# Design review: a minibinder against RecX

Target, the bacterial regulatory protein RecX: MKRVSEGRLAVARSVDGEEAAMCSSAFLRGRALALLARREHSRAELHRKLSELGGTGEALGTVLDDLVRERLQSDERFAESFVRSRVVRGQGPQAIATELRARGIDKELLEAALTHGPYDWYAQAAEVRHKRFGPVLPEDARERARQARFLQYRGFTAAQVSHALRCKNLEPD

Starting binder, 71 residues: MSKIDKKTKRKIRILLNIMITGLEIKAFSVARKLRKLGGSKSKESKILIIILIILIIEIEILRKIDKKVKN

Co-folded model of the target and the binder:
Amino acid sequence: MKRVSEGRLAVARSVDGEEAAMCSSAFLRGRALALLARREHSRAELHRKLSELGGTGEALGTVLDDLVRERLQSDERFAESFVRSRVVRGQGPQAIATELRARGIDKELLEAALTHGPYDWYAQAAEVRHKRFGPVLPEDARERARQARFLQYRGFTAAQVSHALRCKNLEPD
Amino acid sequence: MSKIDKKTKRKIRILLNIMITGLEIKAFSVARKLRKLGGSKSKESKILIIILIILIIEIEILRKIDKKVKN
Repeated sequence: MKRVSEGRLAVARSVDGEEAAMCSSAFLRGRALALLARREHSRAELHRKLSELGGTGEALGTVLDDLVRERLQSDERFAESFVRSRVVRGQGPQAIATELRARGIDKELLEAALTHGPYDWYAQAAEVRHKRFGPVLPEDARERARQARFLQYRGFTAAQVSHALRCKNLEPD
Repeated sequence: MSKIDKKTKRKIRILLNIMITGLEIKAFSVARKLRKLGGSKSKESKILIIILIILIIEIEILRKIDKKVKN
């Protein structure tokens, strides 16, 4: 077991510092590409995961900058893919926005993905209610409150929840 | 950004870049072995030089393909 004199990135073969540094960048790039092969990642998400693998400062930043320049990583594509995945799971826009912000997505991309995207969040709230509770609308105040809390937990706005609770099942026979 | 061709193009580019990175790592390993031989004119040195040339050619071909797919 060998301790390197500094740095968290193990340059353990490091008497050839230049060669070892180049190998470290290549290994970080390879790990990043493997992550991106599974799904889109935000820049912040990749930064965190590569840091956990021992990537540090300049080498990590350079790898990420290269991936962005090459268009192999894109926060925009990540945001679009993330929203699509969460809509399938029945999540509302407030919950999705919170998760996107936590992953480093700025306000402009957030608005493009959630507000200017192809989603009708009012219809989505009604569908999520229908799938969870069935076609019958709640008439009892206690049941309406229960369903409202569920939809709010899923991340729908108050207006979207209100719409869903009064929106009759639009099932054409 | 929503085009199916873009998503397929991205997947192809990721695979190409994984292969390129792997070949670069192998080329670094071969170059290190050559330096340890210290310029010896042995059969091993000559074989490693040939292998390195082949790796460089493969990397260049893959980089050209990646550039065409990127565009």

The site was mostly helical. Target L33, L36, A37 and the loop residue L72 formed a hydrophobic patch, bordered by R29, E40 and E70, and the surface continued past A26 and F27 toward M22, C23 and E19. The binder's first helix lay along it, from K7 to R32, while the second helix contributed K70.

All structures and binding outcomes here came from computation, and none was measured. Below, residues belong to the binder unless marked as the target's.

## 1. R13H/R32E

The sequence containing R13H/R32E was predicted to bind more loosely than the starting design. H13 kept the arginine's hydrogen bond to the target E70 backbone and its contact with target L72. Position 32 exchanged a salt bridge with target E19 for a negative charge near target D16 and E19, and R10 moved its backbone hydrogen bond from target L36 to L72. Repulsion may have contributed, but the substitutions were not separated.

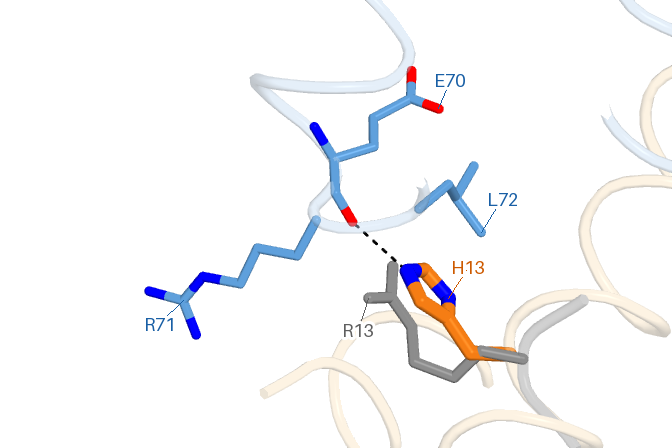
R13H beside target E70, R71 and L72, with the old side chain gray, the new one orange and target residues blue. These views use one predicted model apiece and draw its polar contacts as dashes; only those that persist from model to model count as bonds in the text.

## 2. R13F/K70W

The mutant R13F/K70W was classed as strongly affinity-reducing in the prediction. R13 had bonded to the backbone of target E70, and K70 had rested against the same residue. With both replaced by aromatics, the binder could not be placed reliably. Phenylalanine cannot donate that hydrogen bond, though the bulk of tryptophan may also have mattered.

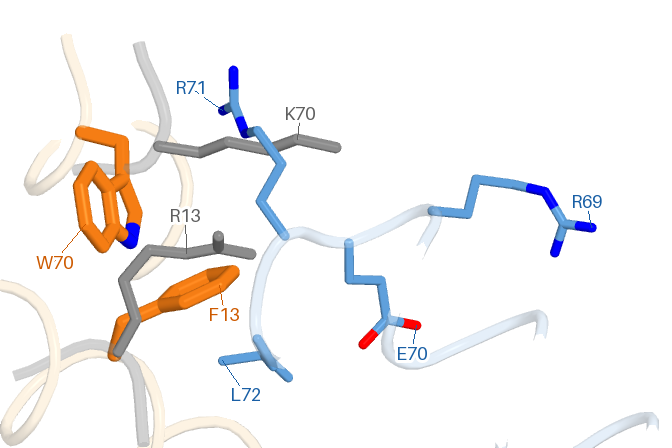
R13F/K70W with target R69, E70, R71 and L72.

## 3. N17Q

Once N17Q was introduced, the modelled interaction weakened. Glutamine, one methylene longer, kept the hydrogen bond to target R29 and the packing against target L33 and L72, while I14 gained contact with target L33. The contacts did not explain the loss.

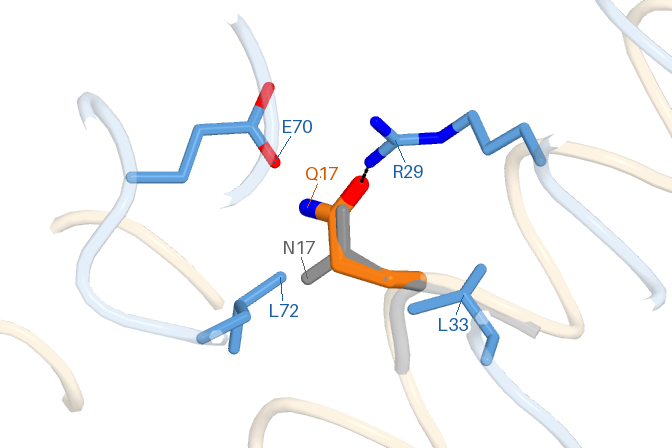
N17Q among target R29, L33, E70 and L72.

## 4. R13K

Under R13K, predicted affinity went down sharply. Lysine preserved the charge but lost the hydrogen bond to the target E70 backbone and only grazed target L72. One turn away, R10 lost its bond to the target L36 backbone and its packing against target E40. Positive charge alone was evidently insufficient at position 13, where arginine's reach and flat hydrogen-bonding group probably suited the site.

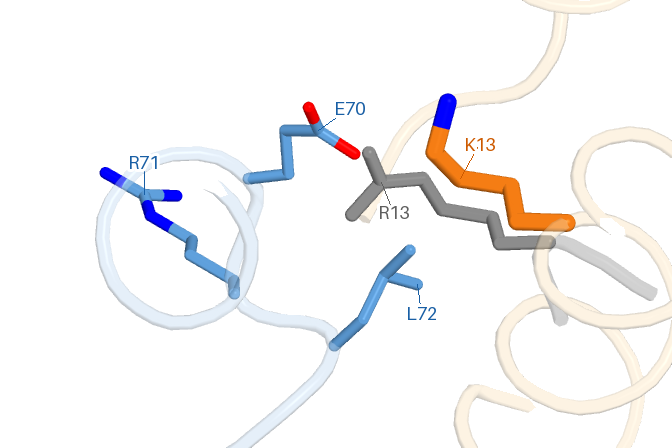
R13K next to target E70, R71 and L72.

## 5. N17D/I18M

The sequence containing N17D/I18M was predicted to bind far more loosely, and yielded no dependable model of the complex. Both original residues had covered target L33, with N17 also bonding to target R29. Aspartate might seem a good partner for that arginine, but it would bring a charge against target L33 and L72. That cost could not be separated from the effect of a flexible methionine at position 18.

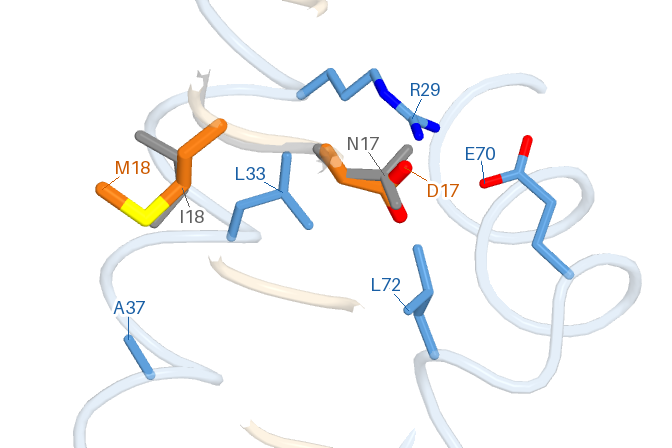
N17D/I18M laid onto the earlier design's pose, with target R29, L33, A37, E70 and L72.

## 6. I14N

The mutant I14N was computed to be strongly affinity-reducing. I14 had sat against target L36 and A37, and without it the binder's placement became uncertain. Asparagine is similar in size but polar, so the likely cause was the loss of hydrophobic packing.

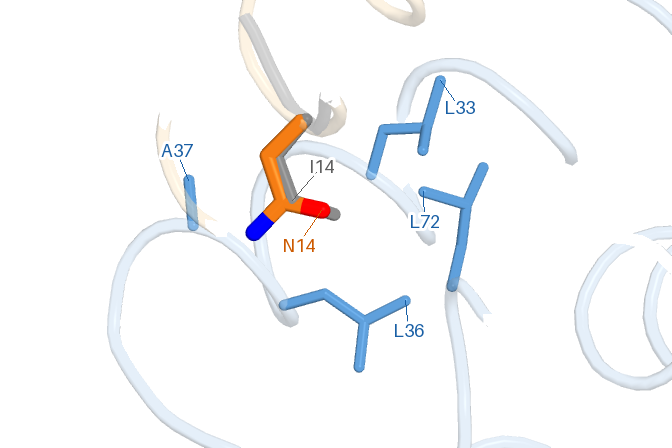
I14N overlaid on the earlier pose, with target L33, L36, A37 and L72.

## 7. R10E/N17W

Once R10E/N17W was introduced, the predicted interaction weakened greatly, leaving no trustworthy contacts to inspect. R10 had formed a salt bridge with target E40, which glutamate would be expected to repel. Tryptophan put a large ring where the small N17 had fitted among target R29, L33 and L72. Either change could have been responsible.

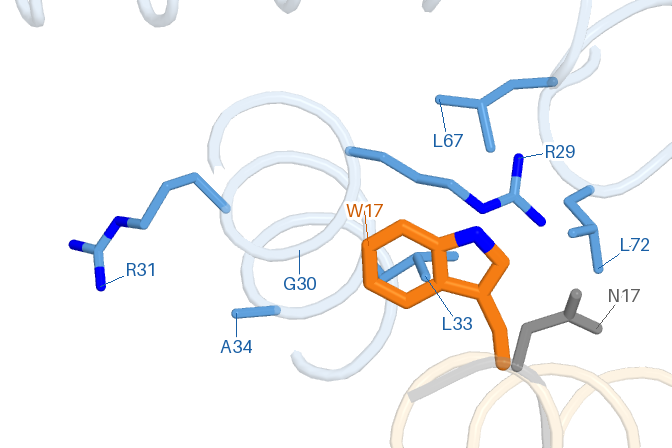
N17W superimposed on the earlier pose, with target R29, G30, R31, L33, A34, L67 and L72.

## 8. I18N/R35Q

Under I18N/R35Q, computed affinity fell steeply, and the binding geometry was unresolved. I18 had packed against target L33, whereas R35 had no consistent partner. A polar amide facing that leucine was therefore the more plausible cause, although it was not tested alone.

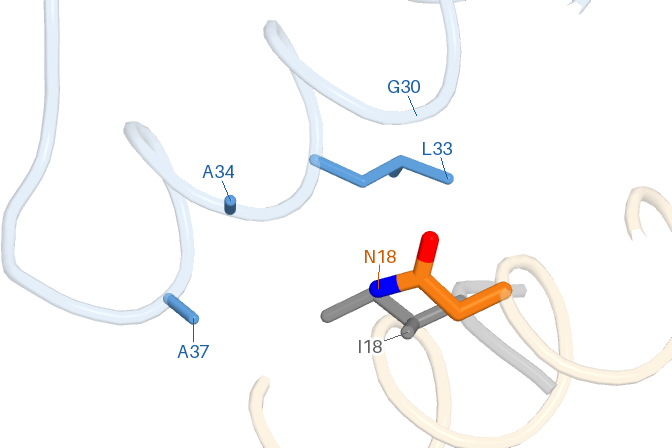
I18N near target G30, L33, A34 and A37.

## 9. R35E

The sequence containing R35E bound with about the same predicted tightness and was not kept. Neither side chain engaged the target steadily, which probably explained the tolerance of a charge reversal. I14 lost its contact with target L36 at no evident cost.

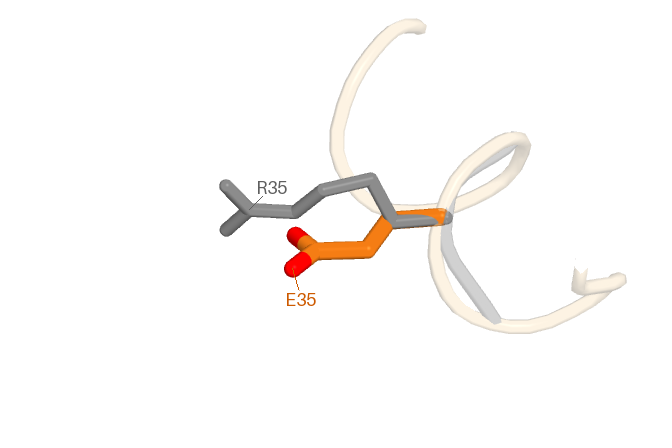
R35E, with the old binder laid onto the new pose and no target residue near enough to draw.

## 10. R10K/R32Y

The mutant R10K/R32Y was predicted to be affinity-reducing. K10 kept the salt bridge with target E40, lost the hydrogen bond to the target L36 backbone, and lay against the positively charged target R77. Y32 still touched target E19 but exchanged that salt bridge for a hydrogen bond to target D16. With both ends of the interface altered, the loss could not be assigned to either.

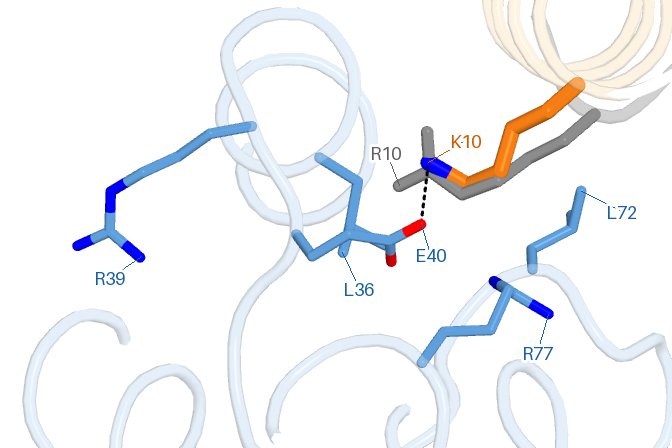
R10K among target L36, R39, E40, L72 and R77.

## 11. R35H

Once R35H was introduced, the modelled interaction persisted essentially unaltered, and the substitution was not retained. Histidine, like arginine, made no lasting contact with the target, again suggesting a peripheral position.

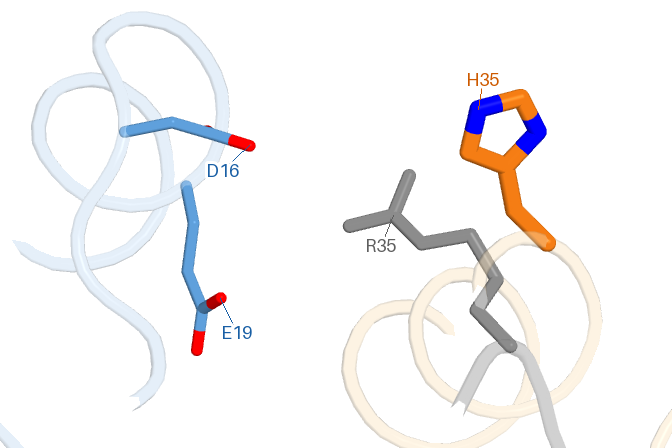
R35H with target D16 and E19.

## 12. K7M/I14E

Under K7M/I14E, predicted affinity dropped heavily, and no reliable complex emerged. Methionine removed a positive charge near target R84, in principle a relief. Glutamate, however, placed a charge where I14 had met target L36 and A37. Given step 6, I14E was the likelier cause. The starting sequence remained the best design so far.

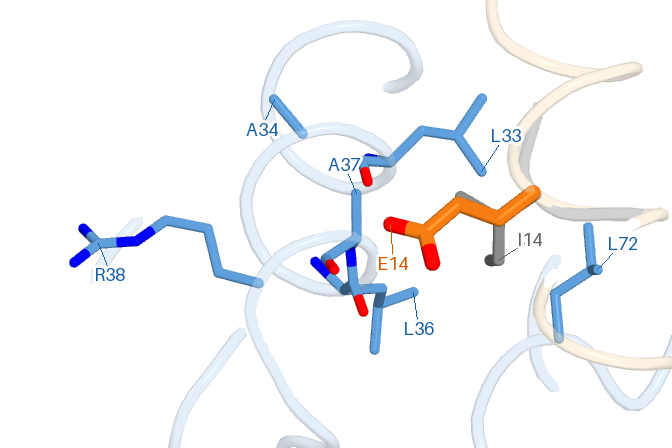
I14E laid onto the earlier pose, with target L33, A34, L36, A37, R38 and L72.

## 13. T21V/I25L

The sequence containing T21V/I25L was predicted to bind more tightly. Valine has a methyl in place of threonine's hydroxyl, and position 21 traded a hydrogen bond with target R29 for packing against target R29 and G30. L25 stayed on target A26 but lost isoleucine's contact with target F27.

Glycine leaves a shallow opening on a helix surface, which a small nonpolar side chain may cover well, but neither substitution could be credited separately. Both were carried forward in the new best design so far.

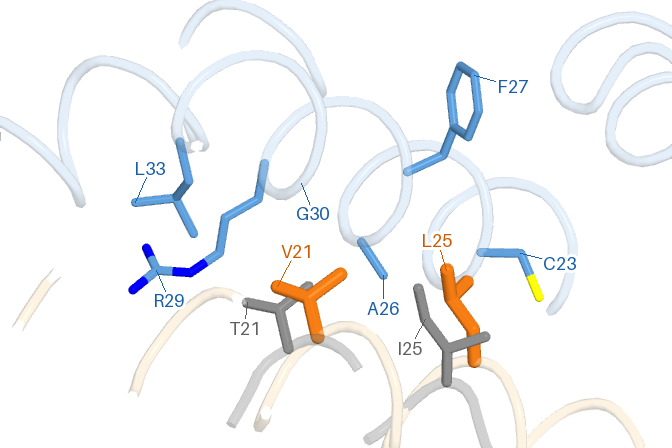
T21V/I25L along target C23, A26, F27, R29, G30 and L33.

## 14. R13V/E24F

The mutant R13V/E24F was computed to be strongly affinity-reducing relative to the step 13 design, and its position on the target was uncertain. Valine could not reproduce R13's hydrogen bond to the target E70 backbone, and E24 had only brushed target A26. The result agreed with the sensitivity of position 13 in step 4, without excluding harm from the phenylalanine.

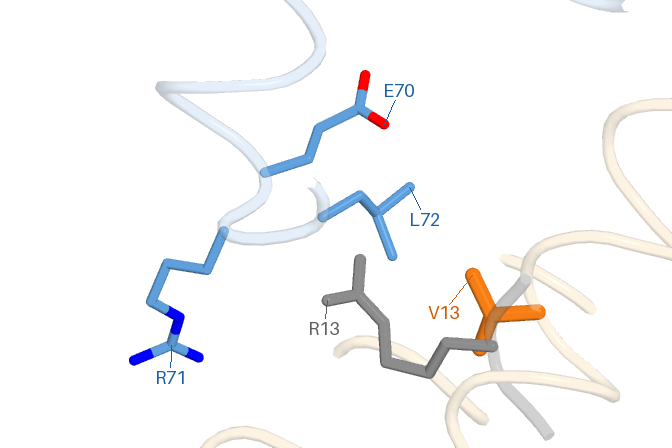
R13V overlaid on the earlier pose, with target E70, R71 and L72.

## 15. R32A

Once R32A was introduced, the predicted interaction stayed much the same. In the best design so far, R32 no longer formed its original salt bridge and only skimmed target V15, E19 and C23. Alanine made no steady contact, so apparently little had been at stake. It was not carried forward.

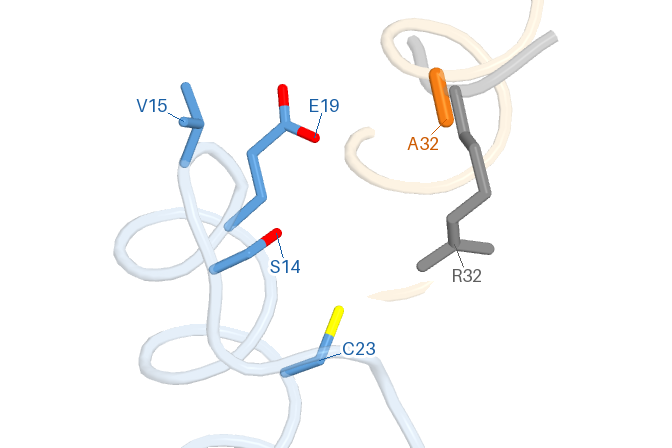
R32A near target S14, V15, E19 and C23.

## 16. R32S

Under R32S, computed affinity held about steady, and R32 again stayed. The small polar serine replaced arginine's glancing contacts with a faint one to target E19. This supported the inference that position 32 needed neither length nor positive charge in this background.

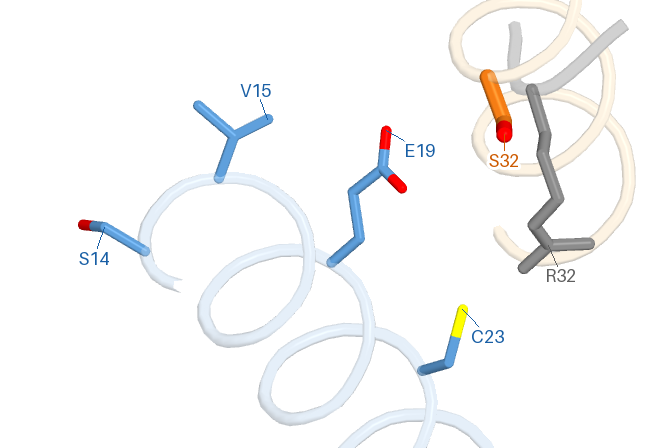
R32S near target S14, V15, E19 and C23.

## 17. I18F

The sequence containing I18F was predicted to bind much more loosely and was set aside. The ring settled against target A34, whereas isoleucine had covered target L33. Elsewhere, K70 was no longer near the like charge of target R71, which should not have hurt. Hydrophobicity alone seemed insufficient at position 18, where a shape fitting target L33 probably mattered.

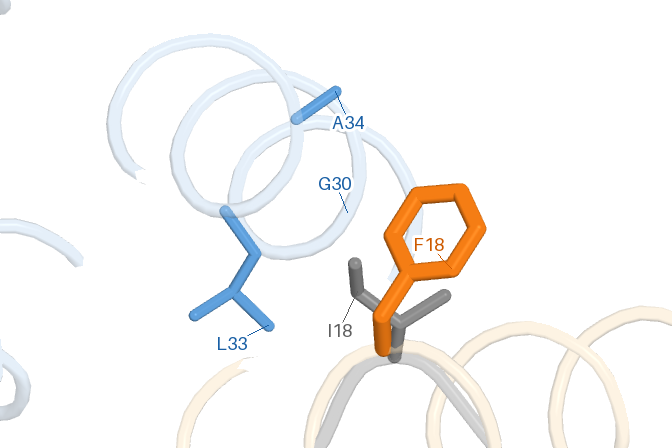
I18F beside target G30, L33 and A34.

## 18. R10H

The mutant R10H was predicted to be affinity-enhancing and was kept. Histidine gave up the salt bridge and packing with target E40, as well as the hydrogen bond to the target L36 backbone. It rested on target L72 instead, and I14 gained contact with that leucine too. The like-charge pairing with target R77, which lysine had retained in step 10, disappeared. Better coverage of target L72 and less repulsion plausibly outweighed the lost polar contacts.

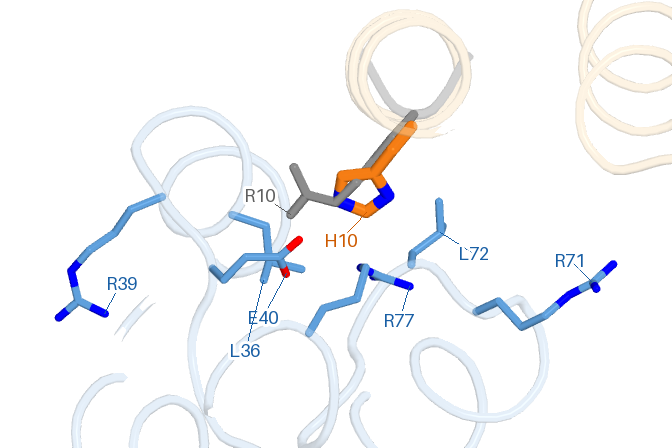
R10H among target L36, R39, E40, R71, L72 and R77.

## The resulting design

The best design overall carried R10H/T21V/I25L: MSKIDKKTKHKIRILLNIMIVGLELKAFSVARKLRKLGGSKSKESKILIIILIILIIEIEILRKIDKKVKN

Its interface was modelled with confidence, and it was predicted to bind more tightly than the start. At the edges, R35 now formed a salt bridge with target E19, and K70 lay against target R71 despite their like charges.

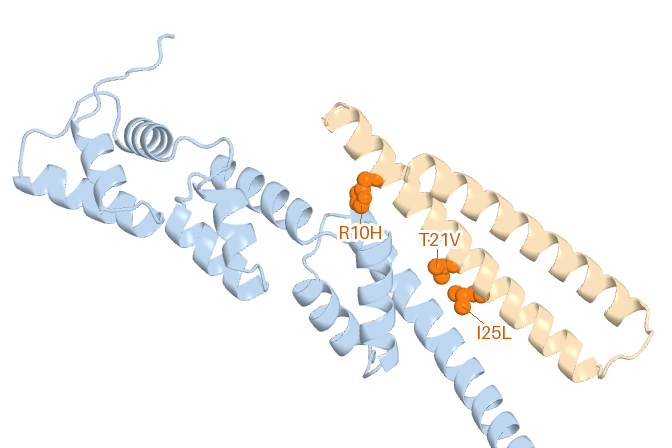
The final complex, with the target pale blue, the binder pale orange and side chains that differ from the start as orange spheres.

## What RecX wants from a binder

The predictions favored a helix that covered target L33, L36, A37 and L72, with positions 13, 14, 17 and 18 carrying the interface. They preferred isoleucine at 14 and 18, arginine at 13 reaching the target E70 backbone, and asparagine at 17 bonding to target R29.

Around this core, they favored histidine over arginine at 10, against target L72, and the nonpolar pair V21 and L25 over target R29, G30 and A26. F28 contacted target M22 and C23 but was never varied. Position 32 tolerated small residues, and position 35 tolerated changes in the starting design, although its final salt bridge went untested.

The predictions argued against a polar residue at 14, a bulky phenylalanine at 18, and even the conservative R13K and N17Q. Acidic residues at 10, 14, 17 or 32, tryptophan at 17 and asparagine at 18 also appeared unfavorable, but that evidence came only from paired substitutions.